# Reworking an antibody against cold shock-like protein CspA

The starting design is an antibody Fv whose heavy-chain loops cover an aromatic face of cold shock-like protein CspA, while acidic residues from both chains surround a lysine-rich loop. Every structure and binding outcome here is computed, and none is measured.

Target: MNGTVKWFNKKKGYGFIEPEDGGKDVFVHITAVEKSGLGILNEGQKITFSTETKDGKTSACDLKPI

Starting design: VH: QVQLQESGPGLVKPSETLSLTCTVSGGSVTGFDVSWGWIRQPPGKGLEWIGSINSARRAFYNPSLKSRVTISVDTSKNQFSLKMNSMTAADTAVYYCAREDFDPYQYRSGTDTGRLLYWGQGTLVTVSS VL: QSALTQPPSVSGAPGQRVAISCTGSSANIRSGNYVHWYQQLPRTAPKLLIYGNNKRASGVPDRFSGSQSGTSASLVITGLQPEDEADYFCQSDSDNEEYDVFGTGTKVTVL

This is the structural model for those sequences.
Amino acid sequence: MNGTVKWFNKKKGYGFIEPEDGGKDVFVHITAVEKSGLGILNEGQKITFSTETKDGKTSACDLKPI
Amino acid sequence: QVQLQESGPGLVKPSETLSLTCTVSGGSVTGFDVSWGWIRQPPGKGLEWIGSINSARRAFYNPSLKSRVTISVDTSKNQFSLKMNSMTAADTAVYYCAREDFDPYQYRSGTDTGRLLYWGQGTLVTVSS
Amino acid sequence: QSALTQPPSVSGAPGQRVAISCTGSSANIRSGNYVHWYQQLPRTAPKLLIYGNNKRASGVPDRFSGSQSGTSASLVITGLQPEDEADYFCQSDSDNEEYDVFGTGTKVTVL
């Protein structure tokens, strides 16, 4: 999926990605950012990502800059 | 029903290091949607944020204090801690530990509603010869 | 200094309305940044009152409300009660989102 980082608060360790297709904003946690080899995300950054669902809670994973 | 309790010395000599511990009960220090913070309040004055540590164990500090502050987590004891070097009389304050909470799935808008929901009782630290 | 500016004190009689302003000295309060409010009763820890500009924490009476517009936020207490006599602090993120900023604090006095 393609999207744009809506906001990411590095102090708190989370943020949201706005999908290009206009769907619901997707939660992203700092651990997924680090597992993708990125240090942080910045507001307005273009990114590709997948989603994973655990216990009914969907979050972003496999993040790659565009 | 998360509860936080500060512990440590009430009296510190000038130039020495303050060490405080916050014990977490009714919840885990390792939650991924929380951050752990320290805030202080000099007697009769306002609140000053000292710093926090997120679930990836990255610490962030008040720029005015950054050179002498360290915040860390001990998962085996379910605690997080504050060290502050080179204490002076100006550091006399009540010190609070707190947990910042955020539930990304309760609200639709993808908005930042992270807030300091749980606070310890506070512990007075006096810096005096 | 990155403190949020609040009036040092406000007062009102029981049953009246008081408002507390919280003004950023830079872009601390704006679209995309959220303001939280804490009540501190004498000799107690702060307690979360309002979060996300306008959401009441659990157990907070409806007479407390919050709002944000431009570079300013406001806490309003209607139907003022004697137990509302306390210090009130606003809080938001810094512009670079690397530290938290508290307001200077407002003492509410019930006459």

Numbering runs sequentially along each chain. The target's aromatic face comprises W7, Y14, F16, F27 and H29, and its basic loop carries K10, K11 and K12. Each design makes replacements in the incumbent, the best design so far, which stays in place unless beaten.

## Heavy-chain E100→D/G114→M

In CDR-H3, E100 rests against target K12 and the G114 backbone hydrogen-bonds to it. Does this design bind more poorly than the incumbent? Yes, the prediction is weaker.

Neither new residue keeps a steady contact, and heavy-chain D112 loses target W7 and K12. A shorter acid and added bulk may distort the loop around that lysine.

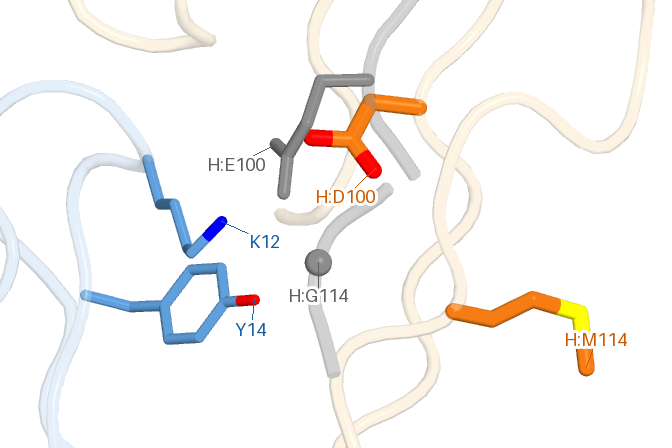
Heavy-chain E100→D/G114→M near target K12 and Y14, with old side chains gray, new ones orange and target residues blue. Only one of the repeated predictions is pictured each time, with dashes for its possible hydrogen bonds; only those that persist from model to model count as bonds in the text.

## Heavy-chain F32→E/S52→N and light-chain D93→M/N96→D

F32 in CDR-H1 lies against target F27 and H29, while D93 in CDR-L3 forms salt bridges with target K11 and K12. The other two make little or no contact. Is this a gain? No, predicted binding falls sharply.

No reliable pose emerges. Removing an acid from between two lysines is a plausible contributor.

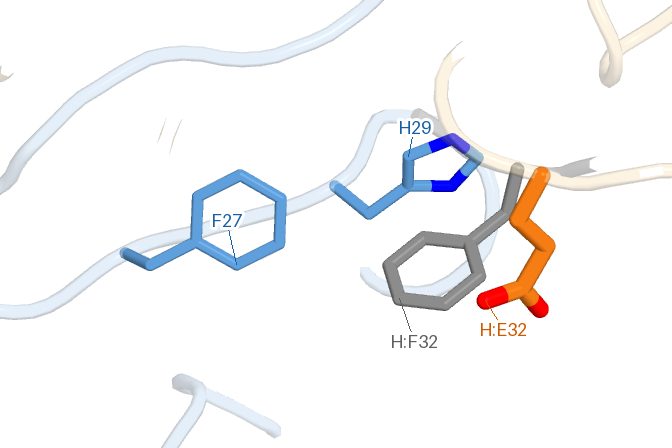
Heavy-chain F32→E near target F27 and H29.

## Heavy-chain F102→L/G110→W

In CDR-H3, F102 spans target Y14, F16 and F27, and the G110 backbone hydrogen-bonds to target W7. Gain, loss or neutral? A predicted loss.

Leucine reaches only target Y14. Tryptophan leans on target W7 without the backbone bond, and heavy-chain D112 loses its hold on target W7 and K12. The large ring probably crowds the loop, while leucine covers less of the aromatic face.

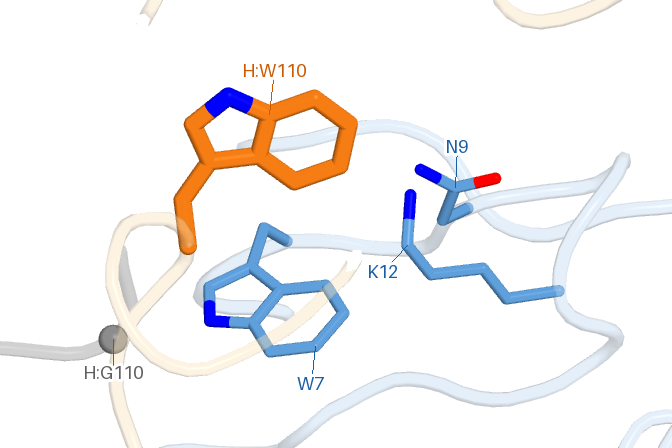
Heavy-chain G110→W near target W7, N9 and K12, with the old binder laid onto the new pose.

## Heavy-chain E100→L/T111→F and light-chain N96→D/E98→S

E100 touches target K12, and E98 in CDR-L3 pairs with target K10. T111 grazes target W7 and F16, while N96 has no steady partner. Is binding preserved? No, it is predicted to drop.

The pose is uncertain, but losing two acids beside the lysines may weaken the charge match.

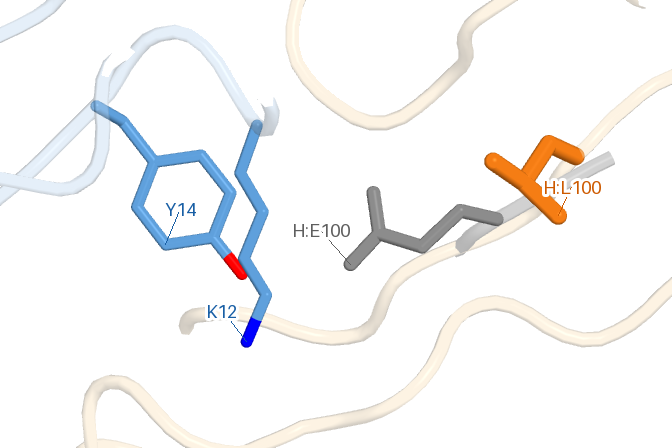
Heavy-chain E100→L near target K12 and Y14.

## Heavy-chain F32→L/S52→K and light-chain N96→D/E97→Q

F32 contacts target F27 and H29, S52 and E97 skim the target's lysine loop, and N96 stands clear. Is the change favorable? No, it is modelled as strongly unfavorable.

There is no dependable pose to inspect. One suspect is the new lysine, which could repel target K11.

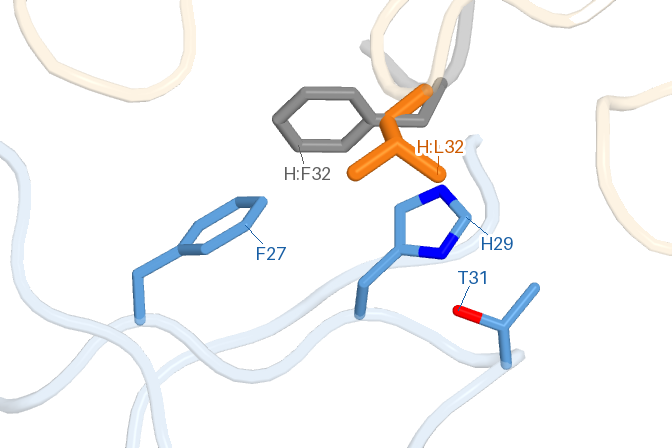
Heavy-chain F32→L near target F27, H29 and T31.

## Heavy-chain F32→P/S109→G and light-chain E97→G

Besides its ring contacts, F32 makes a backbone hydrogen bond to target H29. S109 brushes target K6 and D25, and E97 the lysine loop. Does this design outperform the incumbent? No, its predicted binding is far worse.

The binder finds no clear placement. Proline restricts the backbone and glycine loosens it, so three loops may change shape at once.

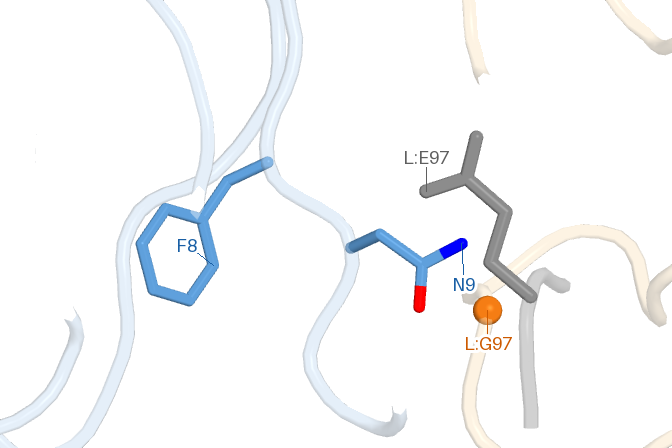
Light-chain E97→G near target F8 and N9.

## Heavy-chain R58→S/E100→D

R58 in CDR-H2 pairs with target E34 and hydrogen-bonds to the backbone of target G39. E100 sits against target K12. Would a colleague be justified in expecting poorer binding? Yes, the prediction agrees.

Serine makes no steady contact. Aspartate gains a salt bridge to target K12, but heavy-chain G110 and D112 lose contacts with target W7, and D112 no longer nestles against target K12. One new charge pair apparently cannot cover those losses.

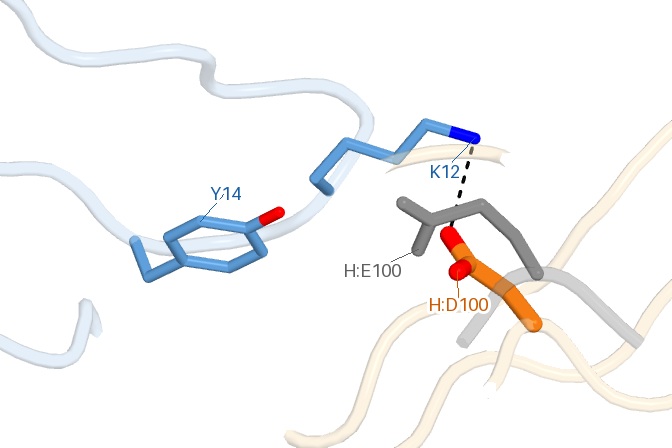
Heavy-chain E100→D near target K12 and Y14.

## Heavy-chain F32→M/A56→N/E100→R and light-chain Y99→N

F32 meets target F27 and H29, A56 meets target I30, and E100 meets target K12. Y99 only grazes target K11. Should this count as a gain? No, it is a large computed loss.

With the pose unresolved, chemistry offers two guesses: arginine brings positive charge to the lysines, and polar asparagine suits the target's isoleucine poorly.

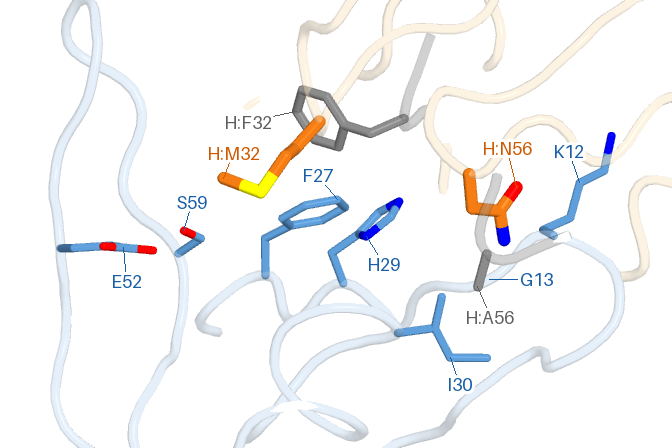
Heavy-chain F32→M/A56→N with target residues including F27, H29 and I30.

## Heavy-chain F60→V/F102→L

F60 in CDR-H2 lies along target K10 and K11, while F102 covers three target aromatics. Is the result better, worse or level? Much worse, by prediction.

No trustworthy pose results. Both side chains remain hydrophobic but shrink, probably thinning the packing on two patches at once.

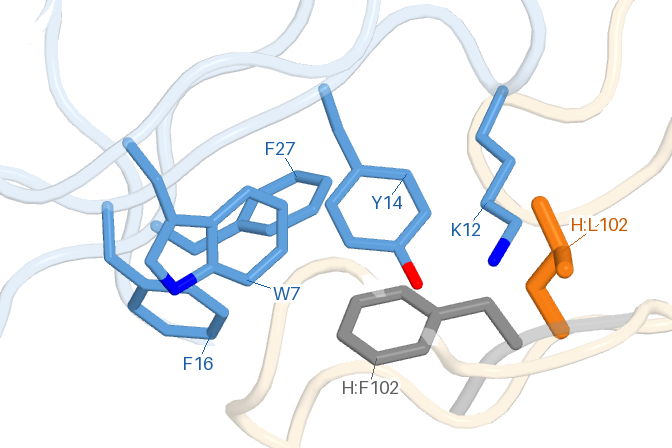
Heavy-chain F102→L near target W7, K12, Y14, F16 and F27.

## Heavy-chain F60→Y/P104→E/Y105→F/D112→N

F60 supports target K10 and K11, and P104 touches target F27. Y105 contacts target K57 and hydrogen-bonds to the backbone of target T58, while D112 pairs with target K12. Does binding hold up? No, it is expected to weaken.

The new contacts cannot be read reliably. Neutralizing D112, removing a hydroxyl and putting a charge beside a target phenylalanine could each cost something.

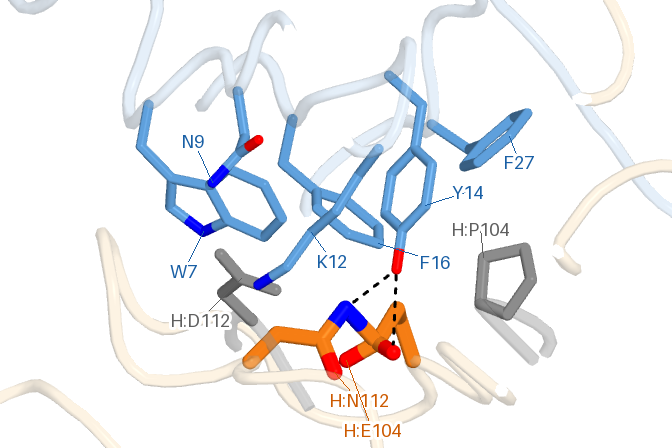
Heavy-chain D112→N/P104→E with target residues including W7, K12 and F27.

## Heavy-chain R58→H/Y105→D/D112→Q and light-chain Y99→T

R58 and D112 form salt bridges with target E34 and K12, respectively. Y105 engages target K57 and T58, and Y99 skims target K11. Do these replacements help? No, they are predicted to harm binding.

Placement is again uncertain, though giving up two charge pairs is a likely burden.

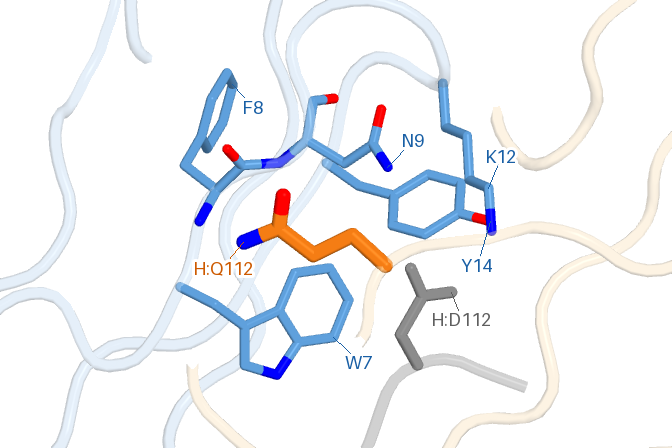
Heavy-chain D112→Q near target W7, N9 and K12, with the variant laid onto the earlier design's pose.

## Heavy-chain D33→E/F60→Y/Y107→R/T111→E

F60 rests on target K10 and K11. D33 brushes target H29, T111 brushes target W7 and F16, and Y107 has no steady contact. Does this design beat the incumbent? Yes, it is predicted to bind better, and all four replacements carry forward.

Tyrosine keeps the ring packing and adds a hydrogen bond to the backbone of target K10. The other three make only glancing contacts. Heavy-chain D112 and light-chain E97 now engage target N9, although D112 loses its packing against target K12. The added hydroxyl is an appealing explanation, but it is not tested alone, and it also appears in an earlier losing design.

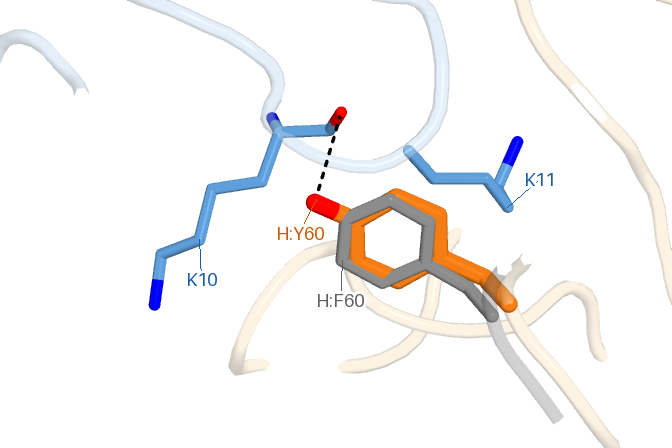
Heavy-chain F60→Y near target K10 and K11.

## Heavy-chain F32→S/S52→N and light-chain Y99→R

F32 now holds target H29 through packing and a backbone hydrogen bond. S52 and Y99 lightly touch target K11. Is binding poorer than the incumbent's? Yes, as modelled.

Serine keeps the backbone bond but loses the packing. Asparagine settles against target K11, arginine just grazes it, and heavy-chain Y60 loses its hydrogen bond. Serine may be too small, and extra positive charge near the lysines may also hurt.

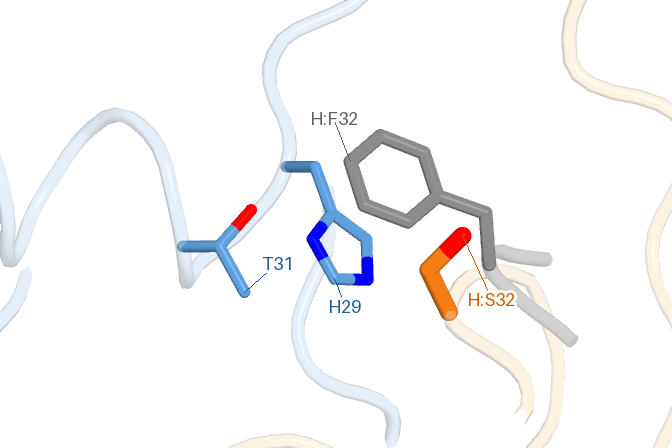
Heavy-chain F32→S near target H29 and T31.

## Heavy-chain F32→R and light-chain E97→N

F32 holds target H29, while E97 leans on target N9 and shares a backbone hydrogen bond with target K11. Does this design gain binding? Yes, in the prediction, and it becomes the incumbent.

Both new residues keep those contacts, suggesting that arginine's long side chain can stand in for the ring. Heavy-chain G110 gains a backbone bond to target K6, while light-chain D93 loses its salt bridge to target K12. These contacts do not clearly explain the improvement.

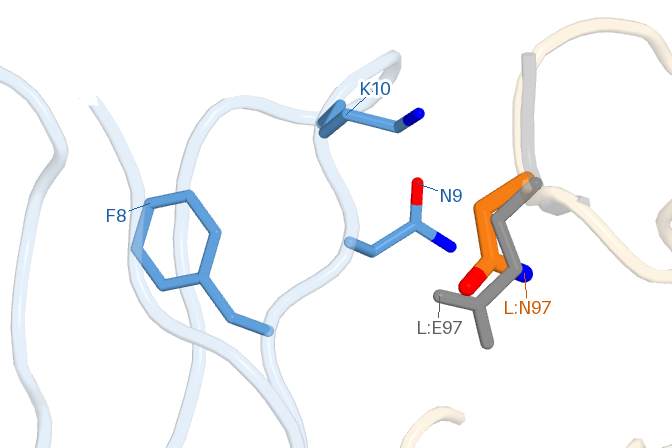
Light-chain E97→N near target F8, N9 and K10.

## Heavy-chain F102→M/Q106→D/S109→T

In the incumbent, F102 touches target W7, Y14, F16 and F27. S109 hydrogen-bonds to target K6, and Q106 has no steady partner. Gain, loss or neutral? A computed gain, so all three are kept.

Methionine gives up target W7 but spans the other three rings, perhaps because it is longer and more flexible than leucine. Threonine bonds to target K6 through its backbone, and aspartate skims target F16. Salt bridges also form from heavy-chain E33 to target K57, heavy-chain E100 to target K11, and light-chain D93 to target K12. The benefit may come from this broader settling.

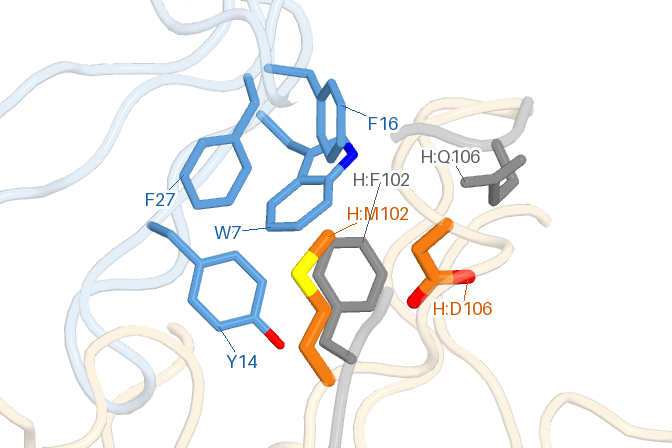
Heavy-chain F102→M/Q106→D near target W7, Y14, F16 and F27.

## Heavy-chain T109→I/T113→D/G114→N and light-chain D100→N

The T109 and G114 backbones bond to target K6 and K12, respectively. T113 grazes target K12, and light-chain D100 pairs with target K11. Is binding preserved? No, it is predicted to fall steeply.

No convincing pose remains. Neutralizing the light-chain acid and giving the glycine position a side chain could both disturb the grip on the lysines.

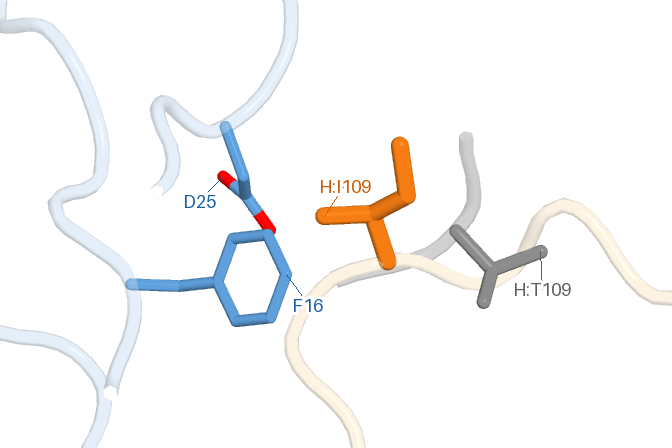
Heavy-chain T109→I near target F16 and D25.

## Heavy-chain E100→Y/G110→Y

E100 pairs with target K11 and touches target K12, while the G110 backbone bonds to target K6 and W7. Are two tyrosines favorable here? No, the prediction is far worse.

The rings rest against target K12 and K6, but the salt bridge and backbone bonds vanish. Some contacts appear elsewhere, yet heavy-chain M102 and R107 leave target F27, and heavy-chain A56 leaves target I30. The bulk seems to shift the binder out of its close fit.

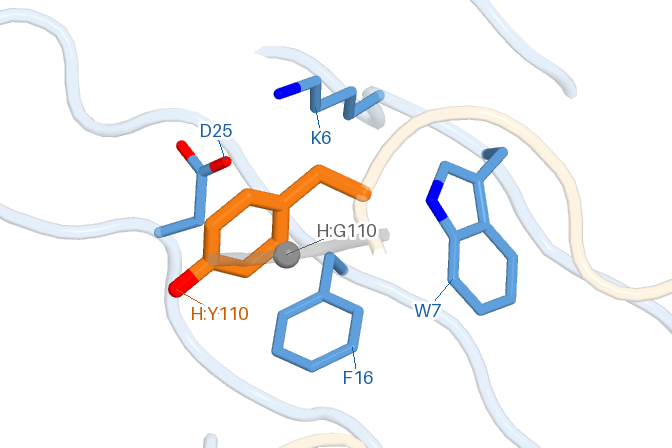
Heavy-chain G110→Y near target K6, W7, F16 and D25.

## What this target wants from a binder

The best design carries heavy-chain F32→R/D33→E/F60→Y/F102→M/Q106→D/Y107→R/S109→T/T111→E and light-chain E97→N. It is predicted to bind far better than the start, with a confidently modelled interface.

Final design: VH: QVQLQESGPGLVKPSETLSLTCTVSGGSVTGREVSWGWIRQPPGKGLEWIGSINSARRAYYNPSLKSRVTISVDTSKNQFSLKMNSMTAADTAVYYCAREDMDPYDRRTGEDTGRLLYWGQGTLVTVSS VL: QSALTQPPSVSGAPGQRVAISCTGSSANIRSGNYVHWYQQLPRTAPKLLIYGNNKRASGVPDRFSGSQSGTSASLVITGLQPEDEADYFCQSDSDNNEYDVFGTGTKVTVL

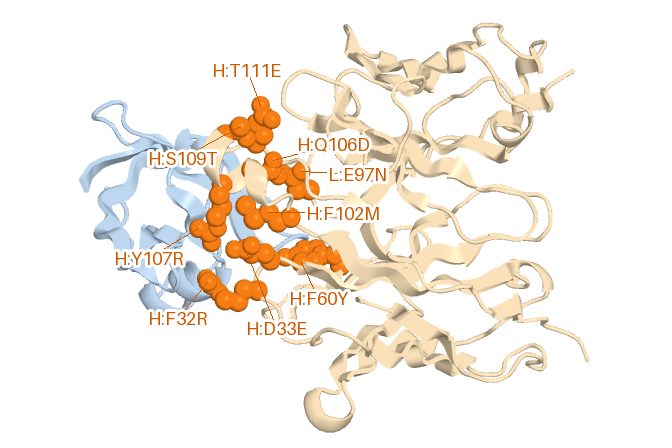
The final complex, with the target pale blue, the binder pale orange and side chains that differ from the start as orange spheres.

The predictions favor acids around the target's K10–K12 loop: heavy-chain E100 and D112, and light-chain D93, E98 and D100. They also favor an aromatic ring at heavy-chain 60, where tyrosine both supports the lysines and bonds to the target backbone.

On the aromatic face, reach appears to matter more than having a ring. Heavy-chain M102 spans target Y14, F16 and F27, heavy-chain R32 covers target H29, and heavy-chain E33 and R107 meet target F27 and K57. At the target's helix, the favored partners are small heavy-chain A56 for target I30 and positive heavy-chain R58 for target E34.

The predictions argue against enlarging heavy-chain G110 or G114, removing acids or adding positive charge near the lysine loop, and putting leucine at heavy-chain 102. Because every design changes several residues, these preferences remain inferences. Heavy-chain 32 shows why that matters: five replacements there appear in losing designs before arginine appears in a winning one.